The target is a cysteine-rich VLP domain-containing protein from a marine sediment metagenome, and the sequence here may be just one domain of it.

Target sequence: MTKLDRCWKNCLRMWKWVSEKWEESFAAIPASERGVIVSALKAQWLRDHRFTKALDEDCFFCQYVGANECSMCPAALIDPSFHCADHDHYCWCWEPKAFYRKLLRLDAKRTGKKKP

Starting minibinder, 72 residues: QDIFSRLLSSGESEEQIDRFFRFATELLDSVLEDAEENGSSLLSRREIEAARAFRENLKTIKARWEALKAQQ

Structure prediction before any mutation:
Amino acid sequence: MTKLDRCWKNCLRMWKWVSEKWEESFAAIPASERGVIVSALKAQWLRDHRFTKALDEDCFFCQYVGANECSMCPAALIDPSFHCADHDHYCWCWEPKAFYRKLLRLDAKRTGKKKP
Amino acid sequence: QDIFSRLLSSGESEEQIDRFFRFATELLDSVLEDAEENGSSLLSRREIEAARAFRENLKTIKARWEALKAQQ
């Protein structure tokens, strides 16, 4: 497994869990209030998996390429229009389920596999 | 619009609202205790400040919810 493959695996595992916890308990919160809860869910997942320091920008992609290298983000290399804070469509802090679904589609493109 | 008004108008059951308060409180306490005890944080400084503010607001909103339930 390559370093890039491990990066995608961890990213997808974290966002799957965050989106599921979000759907269970927090879906009624207005979008403008969601960021605190989503950030806390990310931190809980990282703690549960024994990461001892925050990721760069709390993101496996940012850790992989270095902070402030969004043009080199693994997702952006597959889809140049990708932006993780796209508030209108799939912002990680406002729409975590849509964000996870977007990452699944990009990983399928990357690996040549079809995903739901 | 505030979280309390959204919860009351959401169509969520009393049990679902109770679950929200329990899960949100436990989550925020856990990540903030970790940040304070370990000297390093899985949250940025800005996120810690926002989480502390949200937790205090959550206490107020929960008290309003419990008072409302006691009137029923």

The site runs mainly from target E24 to D58, across helices and loops. It combines nonpolar side chains, such as F26, V36, I37 and L41, with polar and charged ones, such as S25, Q44 and R47.

Every structure and binding outcome here comes from a computed prediction, not a measurement. Each step mutates the incumbent, the best binder so far, and is judged against it.

## Step 1: L27A, L28G, F54Y

Q: Binder L27 rests against target A40, L41 and Q44, binder L28 grazes target V36 and A40, and binder F54 covers target V36 and I37. What do L27A, L28G and F54Y do together?

A: They are predicted to destabilize the complex greatly, and the start remains the incumbent. The variant has no reliable placement. Lost nonpolar bulk, a helix-weakening glycine and an added hydroxyl could each contribute.

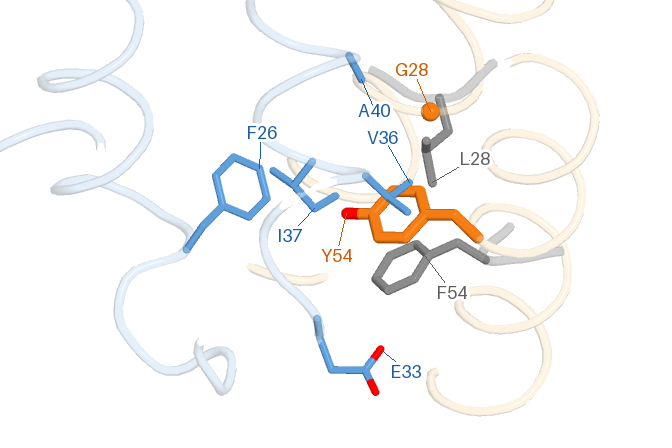
F54Y and L28G overlaid on the earlier pose near target V36, I37 and A40, with old side chains gray, new ones orange and target residues blue. In every panel, a dashed line is a polar contact in that particular model; a bond that most other predictions lack is treated as absent in the text.

## Step 2: L27E, D34F, L43R

Q: Binder L27 meets target A40, L41 and Q44, binder D34 forms a salt bridge with target R47, and binder loop residue L43 touches target S39 and A43. How does the combination L27E, D34F and L43R fare?

A: It underperforms badly in silico and is dropped. Its contacts are uncertain, but charging two nonpolar contact positions while removing a salt bridge offers several possible causes.

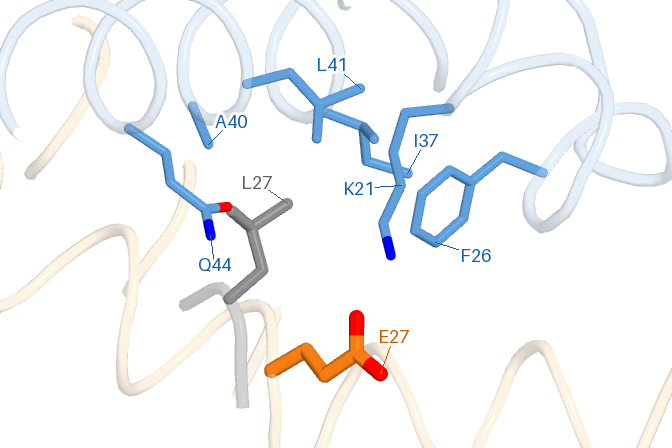
L27E with target F26, I37, A40, L41 and Q44.

## Step 3: E12I, V31S, S41K

Q: Binder V31, in helix 2, sits against target A40 and Q44, while binder loop residues E12 and S41 brush target A28 and A54, respectively. What follows from E12I, V31S and S41K?

A: The set is predicted to destabilize the complex, so the incumbent stays. No dependable arrangement emerges. Losing valine's nonpolar contact is a plausible cause, though it is not tested alone.

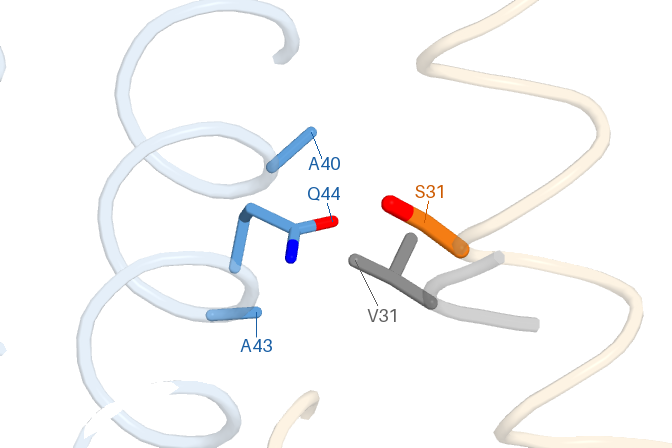
V31S with target A40, A43 and Q44.

## Step 4: L27E

Q: Binder L27 projects from helix 2 toward target A40, L41 and Q44. What does L27E do by itself?

A: The variant underperforms by a wide margin in silico and is discarded. It cannot be placed with confidence. This largely nonpolar patch probably cannot repay the cost of stripping water from a carboxylate. L27E alone could account for step 2, although that does not clear the other mutations there.

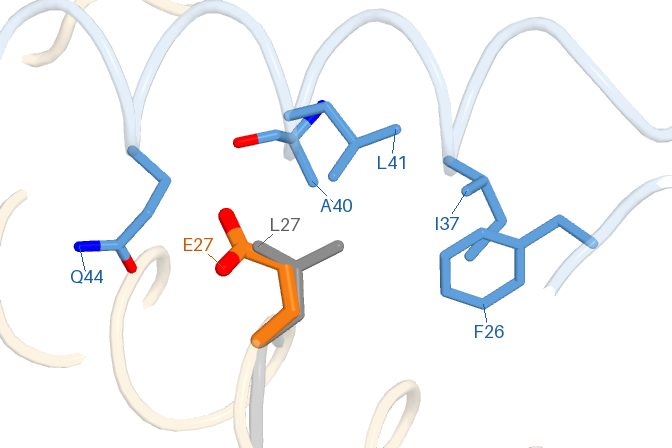
L27E overlaid on the earlier pose, with target F26, I37, A40, L41 and Q44.

## Step 5: R19F

Q: Binder R19, in helix 2, has no consistent contact with the target. Does R19F change anything?

A: Performance in silico is about level, and the mutation is not kept. F19 only skims target S25, and binder V31 loses its contact with target Q44. The ring seems too peripheral to bury much surface.

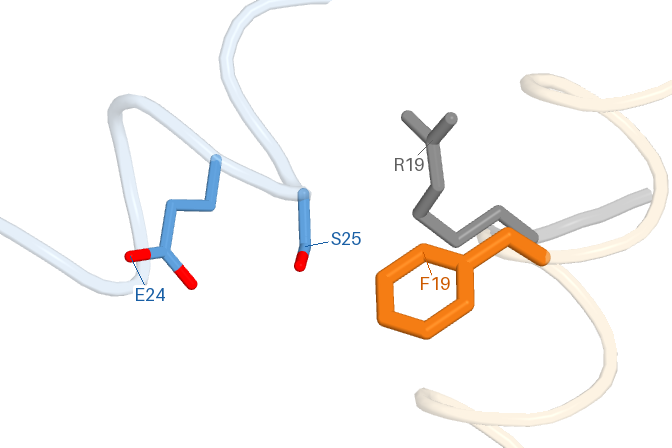
R19F with target E24 and S25.

## Step 6: R6Y, L27Y, L42V

Q: Binder R6 lies on target P30, binder L27 on target A40, L41 and Q44, and binder loop residue L42 on target A43, L46, R47 and K53. What comes of R6Y, L27Y and L42V?

A: Together they are predicted to destabilize the complex severely, and none is retained. The binding geometry is unresolved. Tyrosine may crowd position 27 and valine may fall short at 42, but the effects cannot be separated.

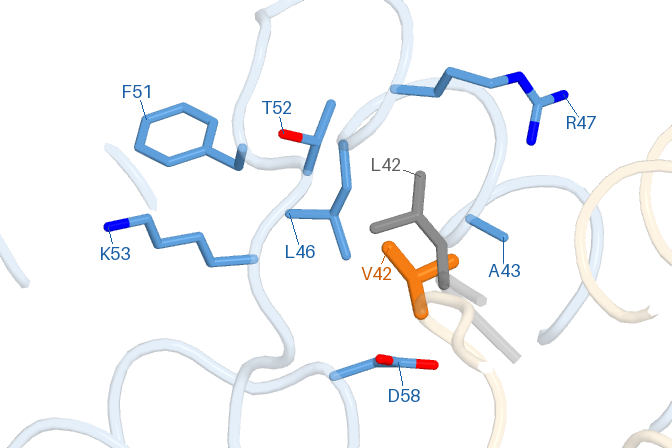
L42V with target A43, L46, R47 and K53.

## Step 7: E12V, D34G, L42M

Q: Binder E12 lightly touches target A28, binder D34 pairs with target R47, and binder L42 nestles among target A43, L46, R47 and K53. How do E12V, D34G and L42M perform?

A: This variant heavily underperforms in silico, leaving the incumbent in place. No trustworthy contacts can be read. Glycine cannot make the salt bridge and may loosen helix 2, though the other mutations could matter too.

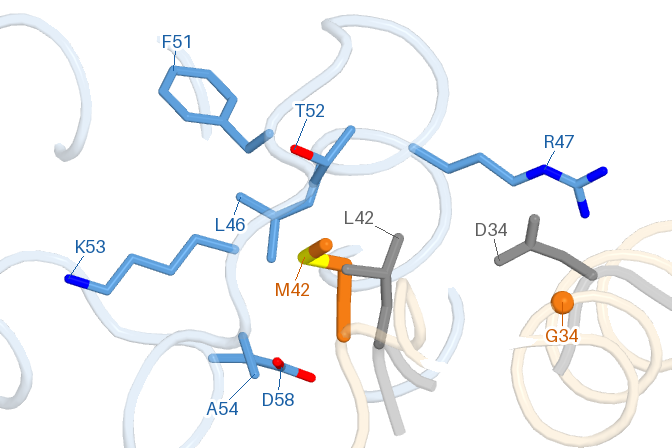
L42M and D34G with target L46, R47, F51 and K53.

## Step 8: L28W

Q: Binder L28, in helix 2, makes only glancing contact with target V36 and A40. What is the effect of L28W?

A: It is predicted to destabilize the complex sharply and is rejected. The binder finds no convincing position on the target. Tryptophan may be too large for the gap or may disturb the binder's own helix packing, so light contact need not mean spare room.

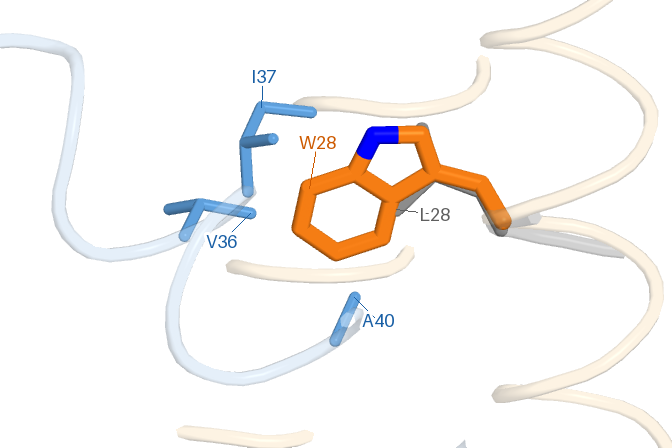
L28W overlaid on the earlier pose, with target V36, I37 and A40.

## Step 9: F23H

Q: Binder F23, in helix 2, leans on target S25. What happens with F23H?

A: The variant outperforms the start in silico and becomes the incumbent. H23 keeps that contact, adds a hydrogen bond to target S25 and touches target F26, which binder L27 now also reaches. Histidine probably suits this spot because it offers a flat ring along with a nitrogen to partner the serine hydroxyl.

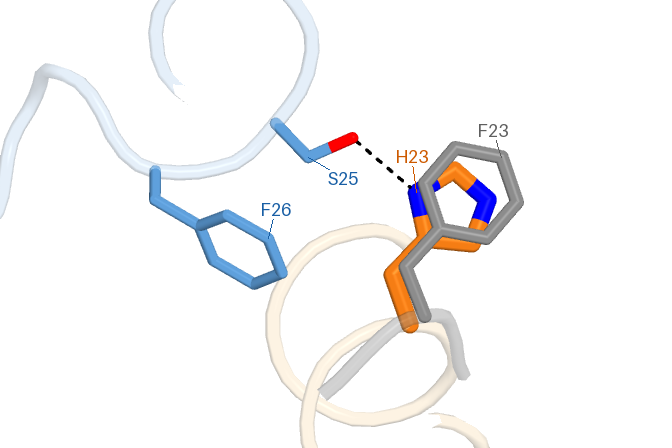
F23H with target S25 and F26.

## Step 10: I3F

Q: Binder I3, in helix 1, contacts target E33. How does I3F compare with the incumbent carrying H23?

A: Predicted stability is essentially unchanged, so I3 stays. F3 lies on target P30 instead, and binder L27 gains target I37, but binder R6 loses a hydrogen bond to the backbone of target A28. The gains and losses may cancel.

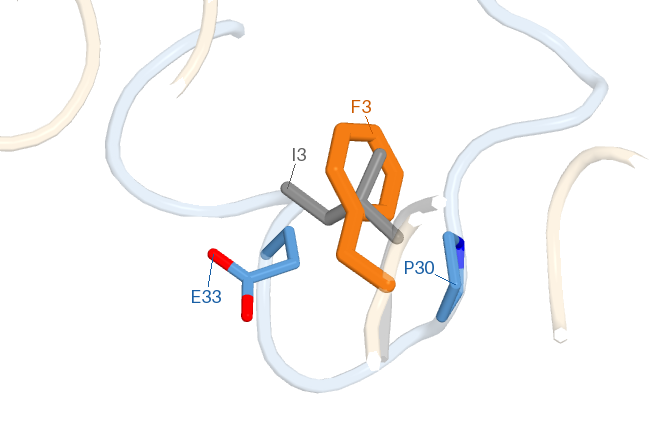
I3F with target P30 and E33.

## Step 11: E47Y

Q: Binder E47, in helix 3, touches and hydrogen-bonds to target S39, close to the likewise negative target D58. What does E47Y bring?

A: It roughly ties in silico and is not adopted. Y47 spreads over target G35, V36, S39 and W92. Binder R46 gains a salt bridge with target E57 and binder I3 reaches target P30, while binder L42 lets go of target K53. The new contacts and relief of repulsion may only offset the lost hydrogen bond and loop contact.

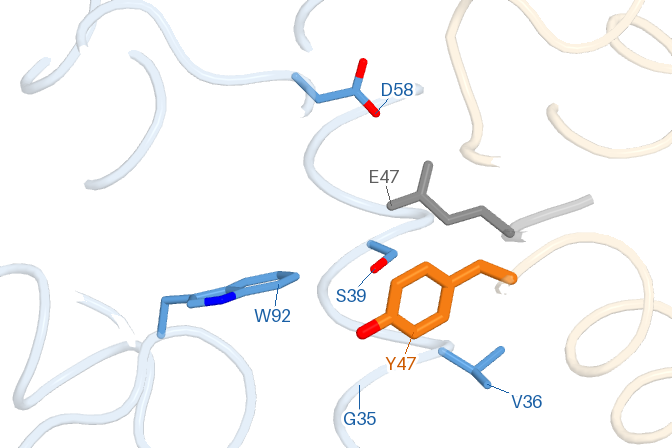
E47Y with target G35, V36, S39, D58 and W92.

## Step 12: E12I, R19K, L42Y

Q: In the incumbent, binder E12 rests on target A28, binder R19 grazes target E24, and binder L42 meets target A43, L46, R47, T52 and K53. Where do E12I, R19K and L42Y lead?

A: The variant underperforms in silico and is set aside. Y42 trades target T52 and K53 for F51, hydrogen-bonding to its backbone. Binder K19 settles on target E24, and binder L27 on target I37. However, binder I3, R6 and I12 lose their hold on target E33, P30 and A28. Loosening around helix 1 may outweigh the gains, but no single mutation can be blamed.

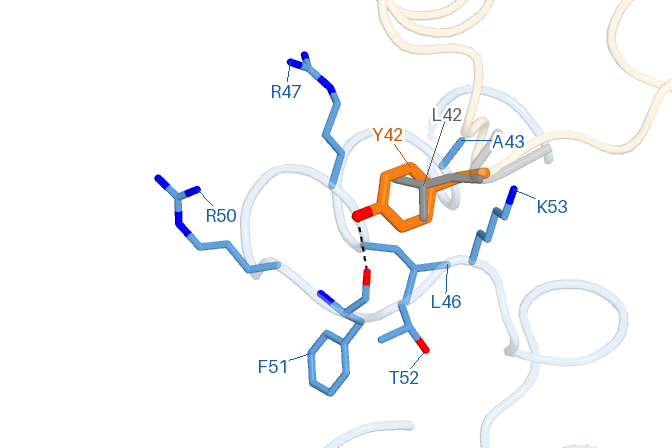
L42Y with target A43, L46, R47, F51, T52 and K53.

## Step 13: L28M, V31E, F54R

Q: Binder L28 skims target V36 and A40, binder V31 abuts target A40 and Q44, and binder F54 reaches from helix 3 to target V36 and I37. What results from L28M, V31E and F54R?

A: The trio is predicted to destabilize the complex greatly, and the incumbent stands. With no reliable structure to inspect, the likeliest explanation is that charges at 31 and 54 are poor partners for mostly nonpolar surface.

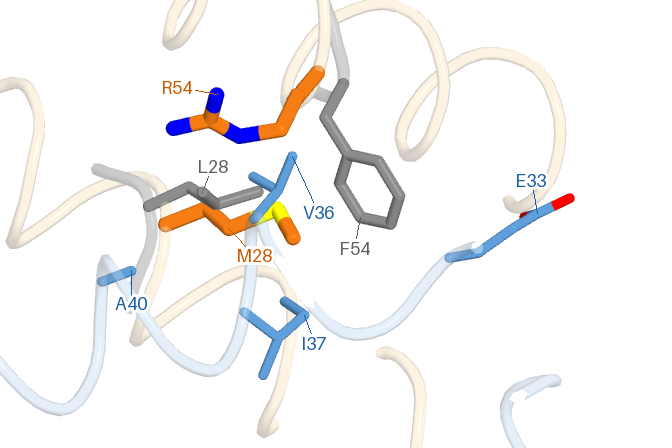
F54R and L28M overlaid on the earlier pose, with target E33, V36, I37 and A40.

## Step 14: I17R, S30D, L42F

Q: In binder helix 2, I17 has no lasting target contact and S30 hydrogen-bonds to target Q44. Binder L42 lies among target A43, L46, R47, T52 and K53. What do I17R, S30D and L42F do?

A: They are predicted to stabilize the complex, and all three join H23 in the new incumbent. D30 keeps the bond to target Q44 and adds a salt bridge with target R47. F42 retains leucine's partners and adds target F51, while binder L27 gains target I37. R17 makes no persistent contact. Charge pairing at 30 and fuller packing at 42 are both plausible reasons, but neither is isolated.

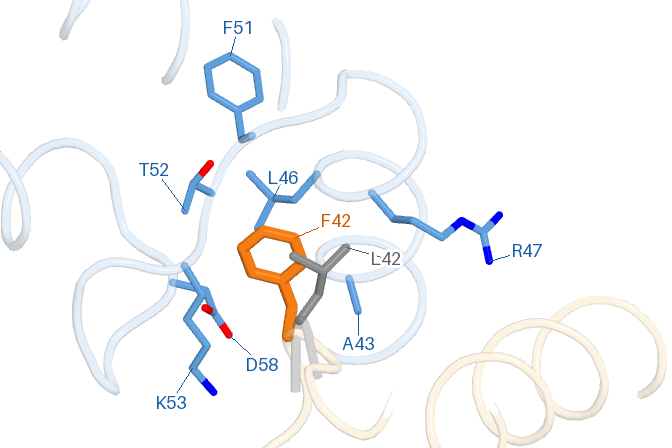
L42F with target A43, L46, R47, F51, T52 and K53.

## Step 15: E12S, S41K, L68Y

Q: Binder E12 and S41 now just reach target A28 and K53, respectively, while binder L68, in helix 3, has no regular target partner. How do E12S, S41K and L68Y fare?

A: They perform much like the incumbent in silico and are not carried forward. K41 contacts target K53, including through a backbone hydrogen bond, but binder F42 loses that residue. Binder F54 gains target E33, and neither S12 nor Y68 engages the target steadily. Contact seems mostly to be redistributed.

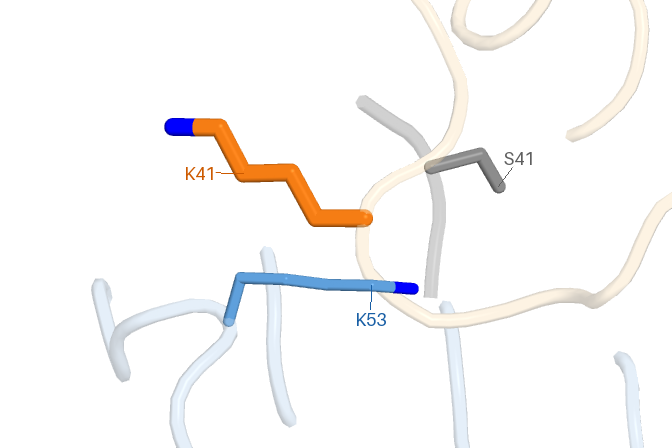
S41K with target K53.

## Step 16: E12S, D29N, S41K

Q: Binder E12 and S41 still brush target A28 and K53, and binder D29, in helix 2, lacks a consistent target contact. What about E12S, D29N and S41K?

A: Predicted stability hardly moves, and the incumbent is retained. S12 grazes target A28, K41 grazes target K53 and D58, and N29 stays unengaged. Binder R6 loses its hydrogen bond to the backbone of target A28. These peripheral positions appear to tolerate such polar swaps.

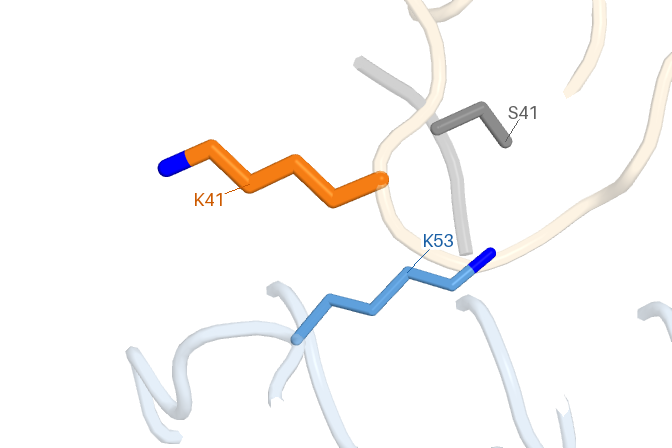
S41K shown with target K53.

## Step 17: F20K, D34H, L43T

Q: Binder F20, in helix 2, covers target F26 and I29, binder D34 lies against target R47, and binder L43 touches target S39 and A43. What is the effect of F20K, D34H and L43T?

A: The variant underperforms drastically in silico and is dropped. Its placement is too uncertain to give contacts. Replacing nonpolar side chains at 20 and 43 probably costs packing, and removing an acid beside target R47 may add to the loss.

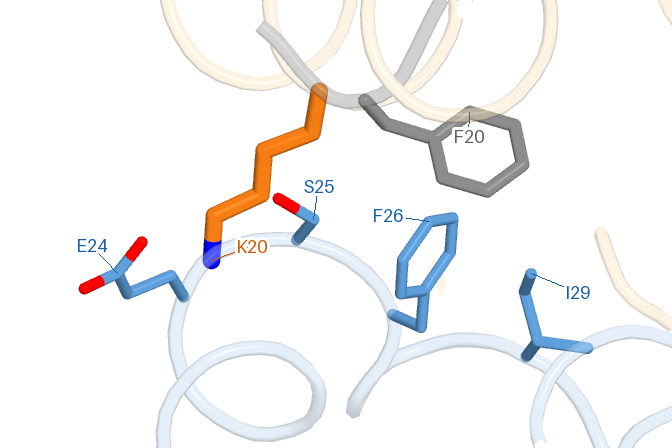
F20K with target E24, S25, F26 and I29.

## What this target wants

The best design overall comes from step 14 and carries I17R, F23H, S30D and L42F. It far outperforms the start in silico, with a confidently predicted interface.

Final sequence: QDIFSRLLSSGESEEQRDRFFRHATELLDDVLEDAEENGSSFLSRREIEAARAFRENLKTIKARWEALKAQQ

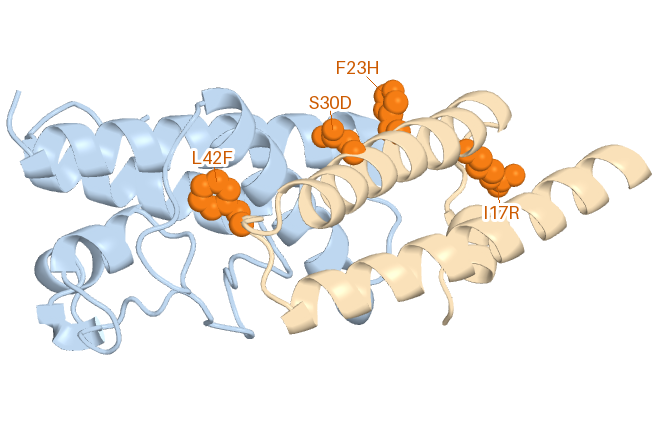
The whole final complex, with the target pale blue, the binder pale orange and side chains that differ from the start as orange spheres.

The predictions favor a nonpolar center built around binder L27, which meets target F26, I37, A40, L41 and Q44. Around it, binder F20 covers target F26 and I29, binder V31 meets target A40 and Q44, binder L43 meets target S39 and A43, and binder F54 covers target V36 and I37. In the binder loop, phenylalanine at 42 fits between target A43, L46 and R47 and the target's F51 to K53 loop.

At the rim, the predictions favor matched polar groups. The clearest case is binder H23 against target S25, the only gain traced to a single mutation. The best design also places binder D30 by target Q44 and R47, and keeps binder D34 against target R47, although the evidence for binder positions 30, 34 and 42 comes only from combined mutations.

Avoid glutamate at binder position 27 and tryptophan at 28, each predicted to be strongly destabilizing alone. More tentatively, avoid charging or shrinking the other nonpolar contact residues, or replacing binder D34. The aromatic rings tried at binder positions 3, 19 and 47 bring no clear predicted benefit, so a new contact need not mean a better design.